Mutating a minibinder against a putative glycolipid-binding protein from Microbacteriaceae

The surface this binder covers is a patch of strands and neighboring loops on a putative glycolipid-binding domain-containing protein from Microbacteriaceae. The strands display a mix of aromatic and charged side chains, while the loops offer several small residues and accessible backbone. The binder is a helical miniprotein of 63 residues. Every structure and binding outcome described here is a computational prediction, and none is a measurement.

The target sequence, which may be one domain of the protein: MLEASWRDEETGAVERLRVTTGLEVRASSVIQGGEGAIRYELVLGADWTTRSLELESTAGGTLHVSSDGQGGWEVDGQTRPDLAEAVDLDLAATPFTNTLPIQRLGGALAEGEQLELVVAWVDPSSLELHPDRQVYTRLGPQRWRFASPDSGFERDLEVDEHGLVLDYPGLFTRIGG

The starting binder: GRKEEVEKEDKENVEKFREILKEKIEEMREAGLSPEEAEKEANIGAHPGRSKFKAVADELLAQ

Structure prediction before any mutation:
């Protein structure tokens, strides 16, 4: 059992996450205190590939996503070939999904090496999904540079030994777990 | 200190985002999309949840 809590520094929302690992990785979370509440359950393969998301939001309603872990995506029952390059889901309301590519691919990277990938990015307001190009650069044992080049966004993250965010400067602060 | 460094990075990220979004909007308009369609399509992939990014996106998409 892994646990983490974060404060969203822009909204003041607090997340409480629980993760179990084994034959699958299962993450259950509640985010509340900003302008509403989000509850999600994210199921990953033992290799940290995304398999399903169940999400409920007071602002955007419900979302059901499934994936075969190799670019086959369905969103609310609809096949999404535009997401075919993506393996990882990205929920913008939480830093947890930054852990997904770090755990899936990051163990093989030397300092200075990069992961260039496409994620299935979930808009927290509309619950619409888009592909998003992202780059993760390993800066050290517990430090990663995250970039979304199409938005010009870049930030250096601190993570714990499980790849869970400790500090996402200006956006999320670890407050528990 | 750390707060000043974060504020500087945020300003730089917002400036980059503004330039990228403007360029995407112009590309869509040159491809023959209506102004409304171009603005809507160009918002795809914008990094969310950051009040400064949201303000810039709202400004550019309303034009």
């Amino acid at each position: 059992m892994l646990e983490a809590s974060w404060r969203d520094e822009e909204t003041g929302a607090v997340e409480r996450l629980r993760v179990t690992t084994g034959l699958e990785v299962r993450a259950s979370s509640v985010i509340q205190g900003g302008e509403g509440a989000i509850r999600y359950e994210l199921v990953l393969g033992a290799d940290w590939t995304t398999r399903s998301l169940e999400l409920e939001s007071t602002a955007g309603g419900t979302l059901h996503v499934s994936s075969d872990g190799q670019g086959g995506w369905e969103v609310d029952g609809q096949t999404r070939p535009d997401l075919a390059e993506a393996v990882d889901l990205d929920l913008a309301a939480t830093p947890f999904t930054n852990t997904l590519p770090i755990q899936r691919l990051g163990g093989a990277l030397a300092e200075g090496e990069q992961l260039e990938l496409v994620v299935a990015w979930v808009d927290p307001s509309s619950l619409e999904l888009h592909p998003d190009r992202q780059v993760y650069t390993r800066l050290g044992p517990q430090r990663w540079r995250f970039a979304s080049p199409d938005s010009g966004f870049e930030r250096d993250l601190e993570v714990d030994e499980h790849g869970l965010v400790l500090d996402y400067p200006g956006l999320f602060t670890r407050i528990g777990g | 200190g750390r707060k000043e460094e974060v504020e500087k990075e945020d300003k730089e990220n917002v400036e980059k985002f503004r330039e990228i979004l403007k360029e995407k909007i112009e590309e869509m308009r040159e491809a023959g999309l209506s102004p409304e369609e171009a603005e809507k399509e160009a918002n795809i992939g914008a990094h969310p949840g950051r009040s400064k990014f949201k303000a810039v996106a709202d400004e550019l998409l309303a034009q």

In the starting model, the binder's first helix supplies the salt bridges: R2 pairs with target D167, and E9 and D10 pair with target R155. Further along, binder N13, K16, F17 and I20 lie against the target segment from D150 to E154. In the second helix, I44 rests on target H130. The binder's following loop sets P48 against target W121 and R50 against target E10 and L171, and its third helix brings F53 onto target S151 and F153. Each variant is made from the current lead, initially this starting design, and is compared with it. Mutations always refer to the binder.

With R2K, near the start of the first helix, the binder is predicted to underperform the current lead. The arginine forms a salt bridge with target D167, whereas the lysine variant cannot be placed reliably on the target. Keeping the positive charge is apparently insufficient, perhaps because lysine lacks the reach and broad hydrogen-bonding head of arginine. R2 stays.

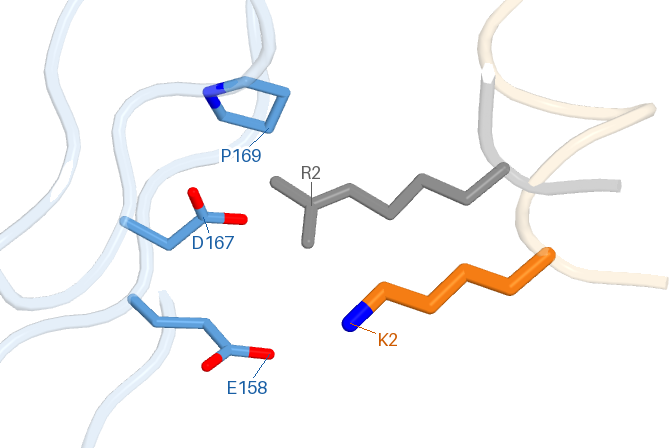
R2K near target E158, D167 and P169, with the variant overlaid on the earlier pose, the old side chain in gray, the new one in orange and target residues in blue. These views use one predicted model apiece and draw its polar contacts as dashes; the text counts only contacts that most of the models share.

For G49M, in the loop after the second helix, predicted affinity improves over the current lead. Glycine only grazes target E10, while methionine lies against target F153. Binder S51 also gains a hydrogen bond to target E10, although I20 loses target D150 and R50 loses target L171. A flexible, sulfur-containing side chain suits an aromatic ring, and covering that ring plausibly accounts for the gain. G49M is carried forward.

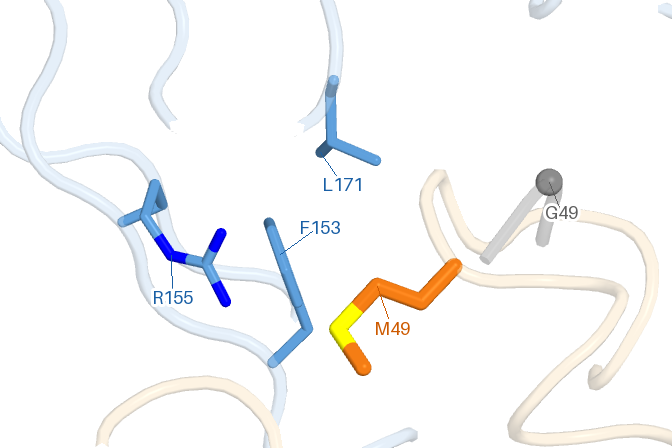
G49M beside target F153, R155 and L171, with the old binder overlaid on the new pose.

G45V, in the second helix, is flagged for a large predicted loss of affinity. The glycine sits at the very edge of contact with target W121, and with valine there the model finds no dependable binding arrangement. Valine branches right next to the backbone, so it may crowd this spot or sit poorly in the helix. The mutation is dropped.

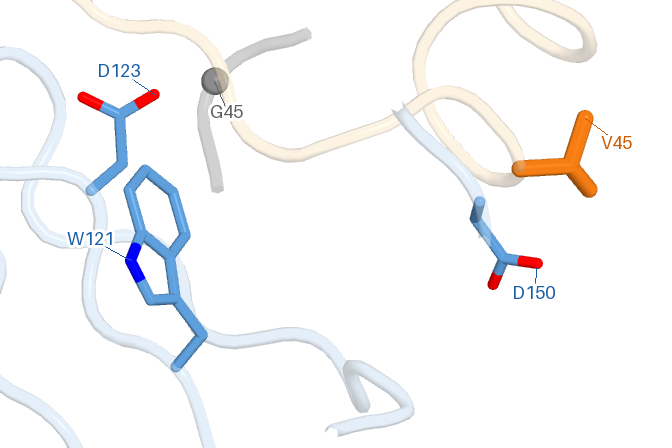
G45V near target W121, D123 and D150, with the variant overlaid on the earlier pose.

If G45M is made at the same position, the variant is expected to outperform the current lead by a wide margin. The glancing contact with target W121 gives way to equally light contact with target D150 and S151, and binder K40 gains a salt bridge with target E128. Methionine's own contacts hardly explain so large a gain. Unlike valine, it is unbranched and favors helices, so it may steady the second helix in a useful position. G45M joins G49M in the current lead.

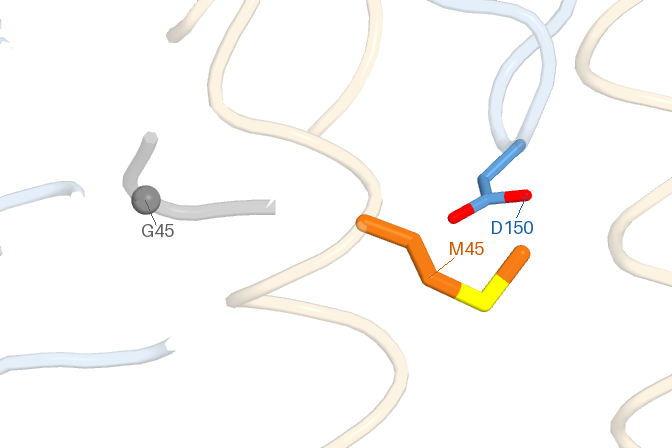
G45M next to target D150, with the old binder overlaid on the new pose.

With K16L, in the first helix, the binder is predicted to fall far short of the current lead. Lysine rests against target G152, but leucine finds no lasting partner and the binder shifts. Binder I20 and F53 come away from target S151, and K40 loses its salt bridge to target E128. A shorter, purely nonpolar side chain seems ill suited to reaching the polar backbone of this target loop. The current lead is unchanged.

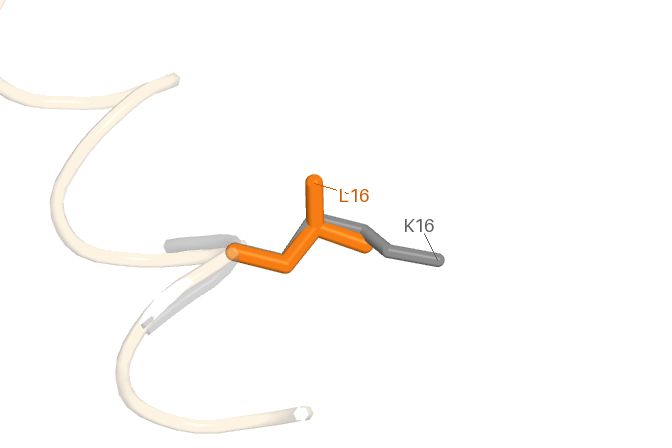
K16L with the old binder overlaid on the new pose and no target residue near enough to draw.

For K16R, computed affinity rises above that of the current lead. Where lysine simply leans on target G152, arginine forms a hydrogen bond to its backbone. A target glycine has no side chain to grip, but it leaves its backbone accessible. Read alongside leucine, this result suggests that the position rewards a long hydrogen-bond donor. K16R is kept, together with G45M and G49M.

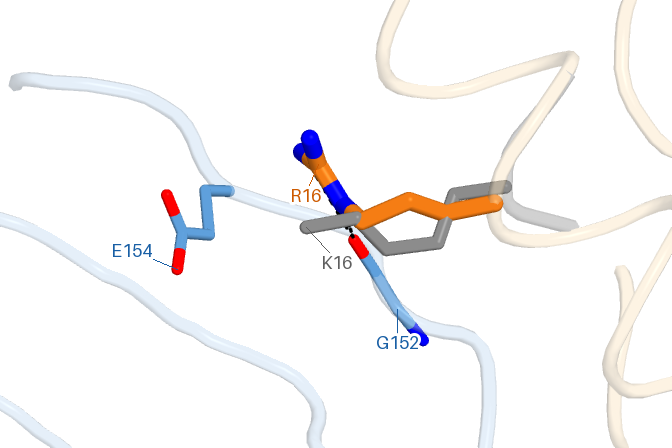
K16R alongside target G152 and E154.

H47W, in the second helix, registers as making little difference to predicted affinity. In the current lead, H47 sits against target W121 and hydrogen-bonds to target D132. Tryptophan keeps the contact with W121 and reaches target F146, but gives up the hydrogen bond. The salt bridge from binder R2 to target D167, which the current lead no longer shows, returns, while P48 loses target S148 and R50 loses target L171 and F172. The gains and losses appear to cancel, and H47 stays.

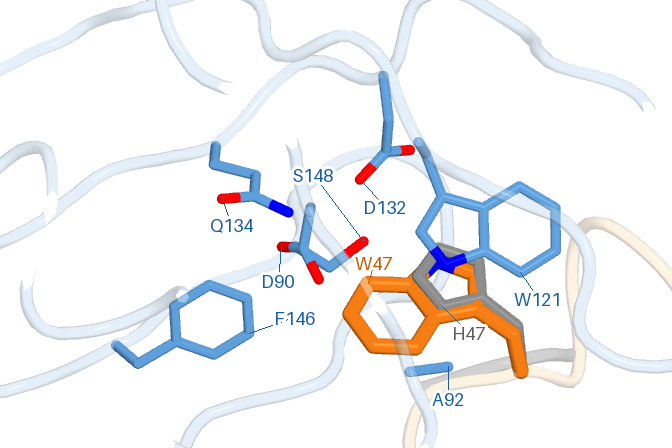
H47W among target residues including W121, D132, F146 and S148.

If F17M goes ahead in the first helix, the current lead is expected to remain by far the better binder. Both side chains touch target S151, so the local contact looks alike. However, binder I20 loses that same serine and R50 loses target F172, even as R2 regains target D167. The rigid phenyl ring may support the surrounding interface in a way that flexible methionine cannot. F17 is retained.

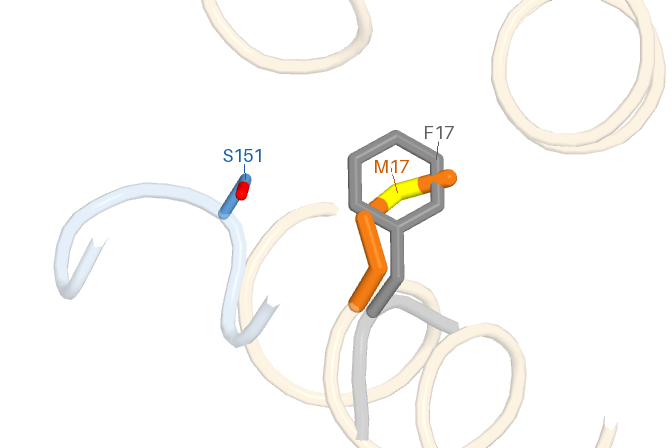
F17M against target S151.

With R50A, in the binder's loop, the variant is predicted to underperform the current lead severely. By this stage R50 forms a salt bridge with target D8, hydrogen-bonds to the backbone of target A92, and lies along target E10, L171 and F172. Alanine holds none of these contacts, the binder shifts, and P48 loses target S148. Arginine seems to suit this mixed site because its stem can cover nonpolar groups while its tip meets oxygen atoms. The mutation is discarded.

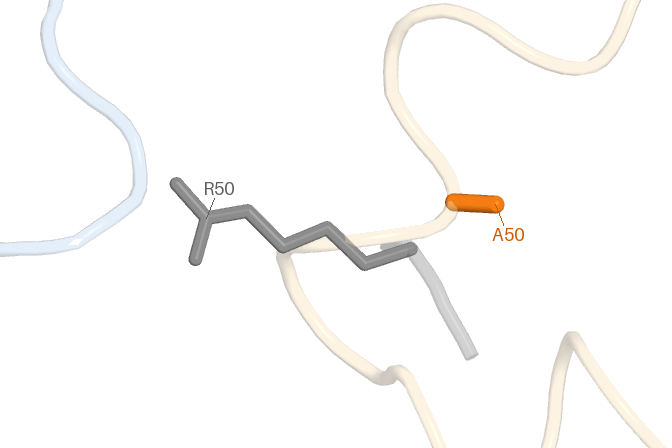
R50A with the old binder overlaid on the new pose and no target residue within drawing distance.

For P48Q, in the same loop, modelled affinity drops far below that of the current lead. Proline nestles against target S148, S151 and F153. Glutamine keeps S148 and F153, adds target F146 and hydrogen-bonds to target D132, and binder R2 regains target D167. Yet the contact with target S151 goes, and R50 lifts off target L171 and F172. Proline restricts the backbone, and holding the loop in shape may be worth more than the added contacts. P48 stays.

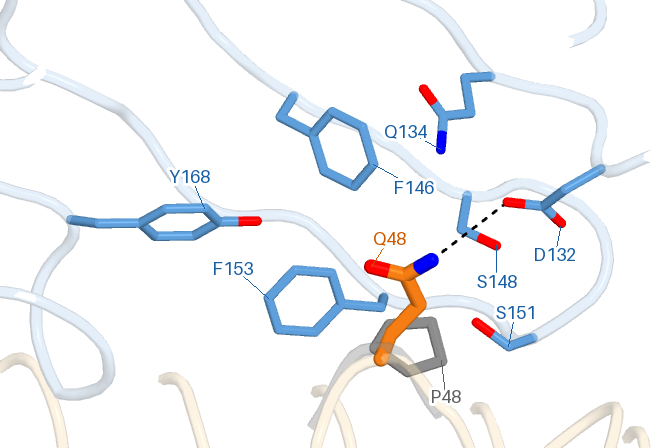
P48Q amid target residues including D132, F146, S148, S151 and F153.

P48L is flagged for a steep fall in predicted affinity. Of proline's partners, leucine keeps only target F153, and binder F53 also loses target S151. With both a polar and a nonpolar replacement faring poorly, the likely requirement is proline's compact ring and the backbone shape it imposes. The variant is set aside.

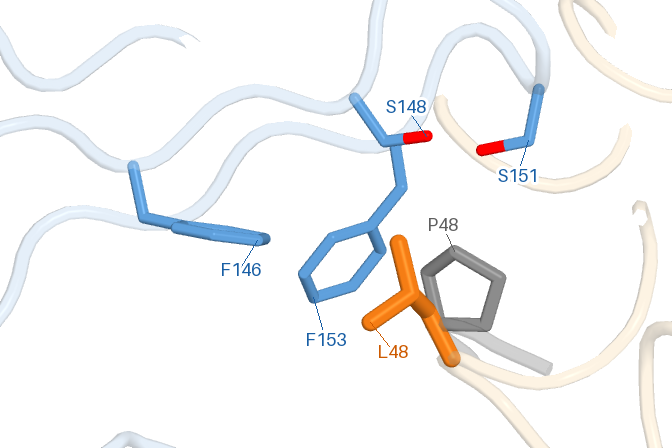
P48L near target F146, S148, S151 and F153.

If N13Y is introduced in the first helix, the current lead is predicted to bind much better than the variant. Asparagine touches target F153 and hydrogen-bonds to the backbone of target E154. Tyrosine does both and adds packing against target G152 and E154, but the binder moves. R16 loses its hydrogen bond to target G152, and I20 and P48 leave target S151. The larger ring probably makes room for itself at its neighbors' expense, so N13 is kept.

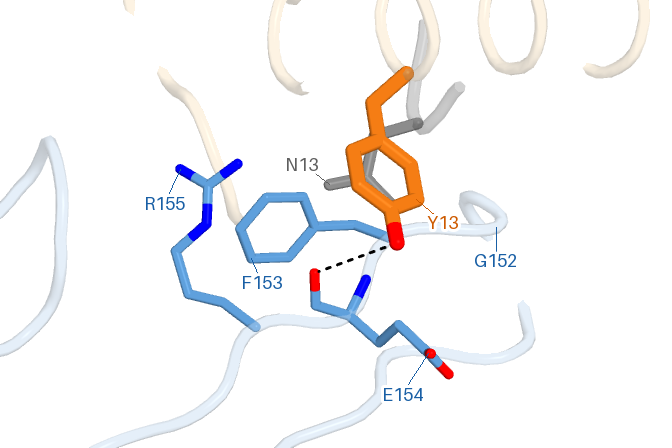
N13Y along target G152, F153, E154 and R155.

With F17T, the binder is computed to perform far below the current lead. Threonine replaces packing against target S151 with a hydrogen bond to its backbone, and R2 regains target D167. Across the interface, however, binder H47 loses target W121 and D132, and P48 loses target S148. As with methionine, the missing ring seems to be felt well beyond its own position, and a new hydrogen bond does not compensate. The mutation is not adopted.

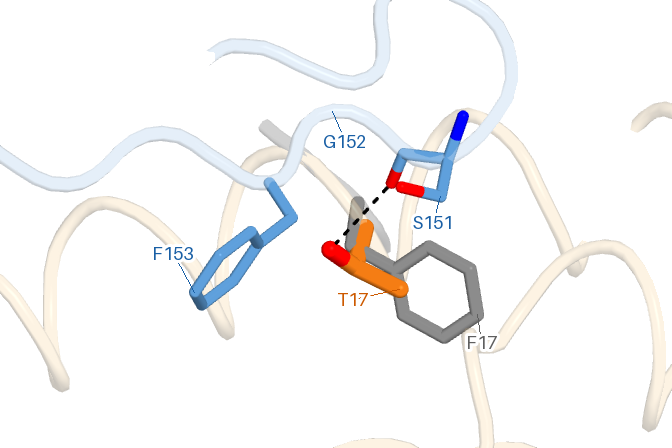
F17T beside target S151, G152 and F153.

For R50E, predicted affinity is diminished relative to the current lead. Glutamate brings a negative charge toward target D8 and E10 and keeps none of arginine's contacts. Binder K40 also loses target E128, although R2 regains target D167 and H47 adds a hydrogen bond to target W121. The penalty is smaller than for alanine, which suggests that the loss of arginine's interactions matters more than charge repulsion. R50 remains.

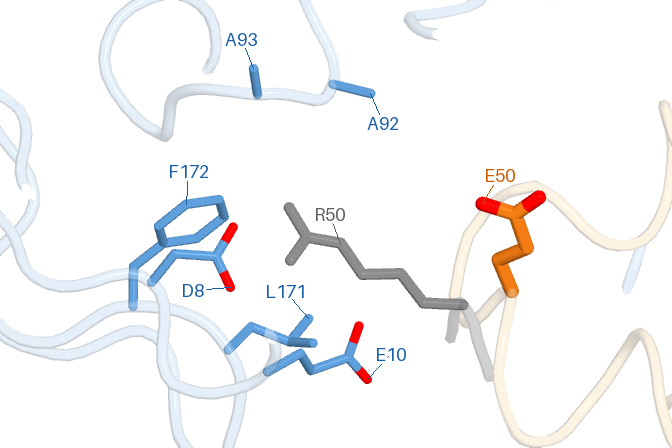
R50E facing target D8, E10, A92, A93, L171 and F172.

H47K draws a flag for a large loss of modelled affinity. Lysine still touches target W121 and turns histidine's hydrogen bond with target D132 into a salt bridge. Binder R50 gains a salt bridge with target E10 but loses target L171 and F172, and P48 loses target S148. The tryptophan variant suffers those same losses without an overall penalty, so they cannot be the whole explanation. A flat aromatic ring beside target W121 may be what counts, and H47 is retained.

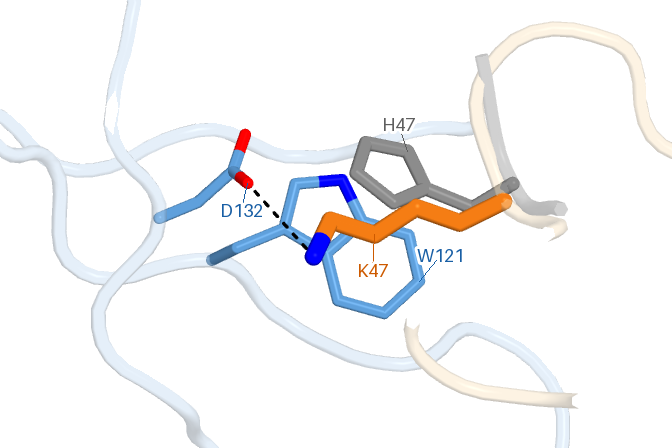
H47K with target W121 and D132.

If K40F is made in the second helix, the current lead is expected to stay well ahead, with a large gap in affinity. The salt bridge to target E128 is exchanged for packing against target H130. Binder H47 gains a hydrogen bond to target W121, but P48 loses target S148 and R50 loses target L171 and F172. The charge pair may anchor this helix in a way that ring packing does not. K40 stays.

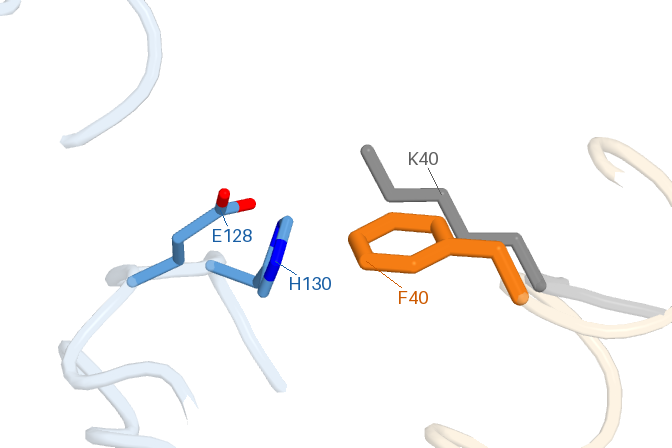
K40F near target E128 and H130.

With E9I, in the first helix, the binder is predicted to underperform the current lead. Isoleucine still touches target R155 but cannot form glutamate's salt bridge with it. Salt bridges appear from binder R2 to target D167 and from R50 to target E10, while H47 loses its hydrogen bond to target D132 and P48 leaves target S148 and S151. The target arginine seems better served by an opposite charge than by nonpolar contact. E9 is kept.

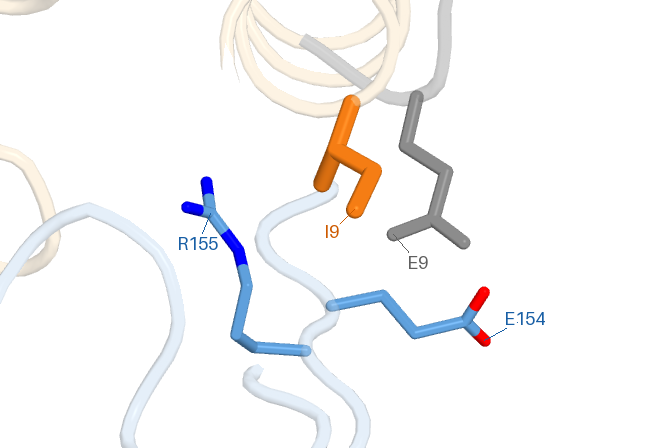
E9I next to target E154 and R155.

For F17L, computed affinity is greatly reduced from that of the current lead. Leucine, like phenylalanine, rests on target S151, and binder R2 and I20 pick up target D167 and D150 respectively. Meanwhile P48 loses target S148, R50 loses target L171, and F53 loses target S151. Taken with methionine and threonine, this suggests that the position needs the size and flat shape of the ring, and that hydrophobicity alone falls short. The mutation is dropped.

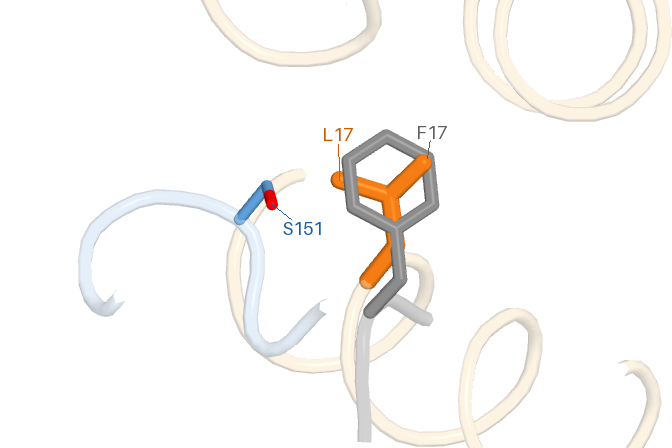
F17L against target S151.

R50Y is flagged for a major loss of predicted affinity. Arginine engages target D8, E10, A92, L171 and F172, whereas the tyrosine variant yields no trustworthy placement from which to read contacts. A rigid, neutral ring presumably cannot reproduce the combination of flexible stem and charged tip that alanine and glutamate also lack. The current lead stands.

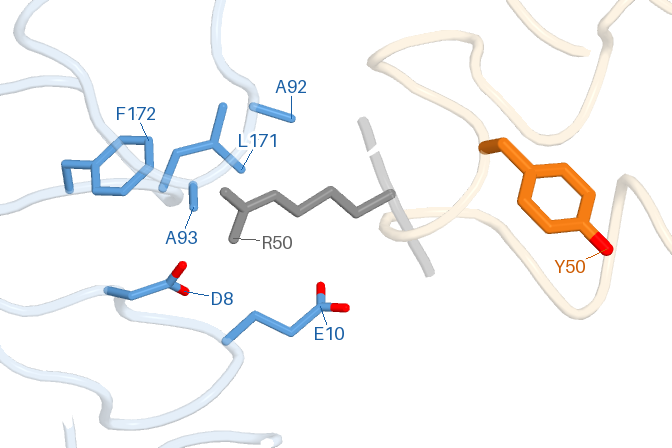
R50Y near target D8, E10, A92, A93, L171 and F172, with the variant overlaid on the earlier pose.

The best design overall carries K16R, G45M and G49M. It is predicted to bind far better than the starting design, and its interface is modelled with confidence.

Its sequence: GRKEEVEKEDKENVERFREILKEKIEEMREAGLSPEEAEKEANIMAHPMRSKFKAVADELLAQ

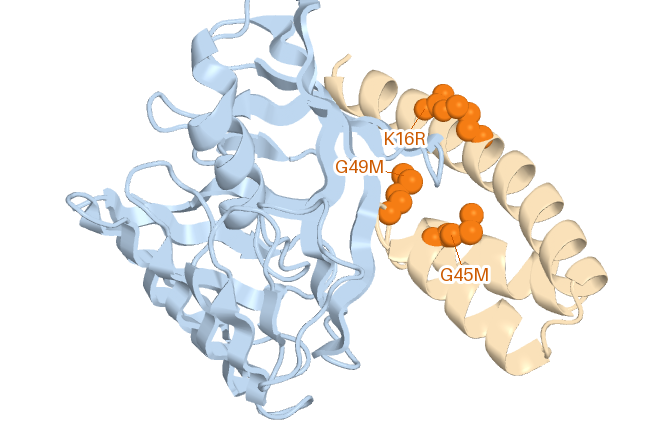
The whole final complex, with the target in pale blue, the binder in pale orange and the side chains changed by K16R, G45M and G49M as orange spheres.

The predictions favor a binder that fits closely around the target segment from S148 to R155, especially S151 and F153. On the binder's first helix, that means acidic residues at 9 and 10 facing target R155, a compact asparagine at 13 and a long arginine at 16 to bond with target backbone, and phenylalanine at 17. On the second helix, they favor lysine at 40 opposite target E128, methionine at 45, and a ring at 47, where histidine and tryptophan do about equally well. In the binder's loop, they favor proline at 48, methionine at 49 against target F153, and arginine at 50 spanning the acidic and nonpolar site around target D8 and L171. Binder V6, D10, I20, I44, S51 and F53 take part in the modelled interface, but no variant tests them.

The predictions disfavor valine at binder position 45, a bulky ring at 13, lysine at 2 or 47, nonpolar replacements for the charged residues at 9, 16 and 40, and every substitute tried for F17, P48 and R50. They also argue against judging a mutation by its own contacts alone, since on this surface a new hydrogen bond or salt bridge often comes with lost packing elsewhere, particularly at binder P48 and R50.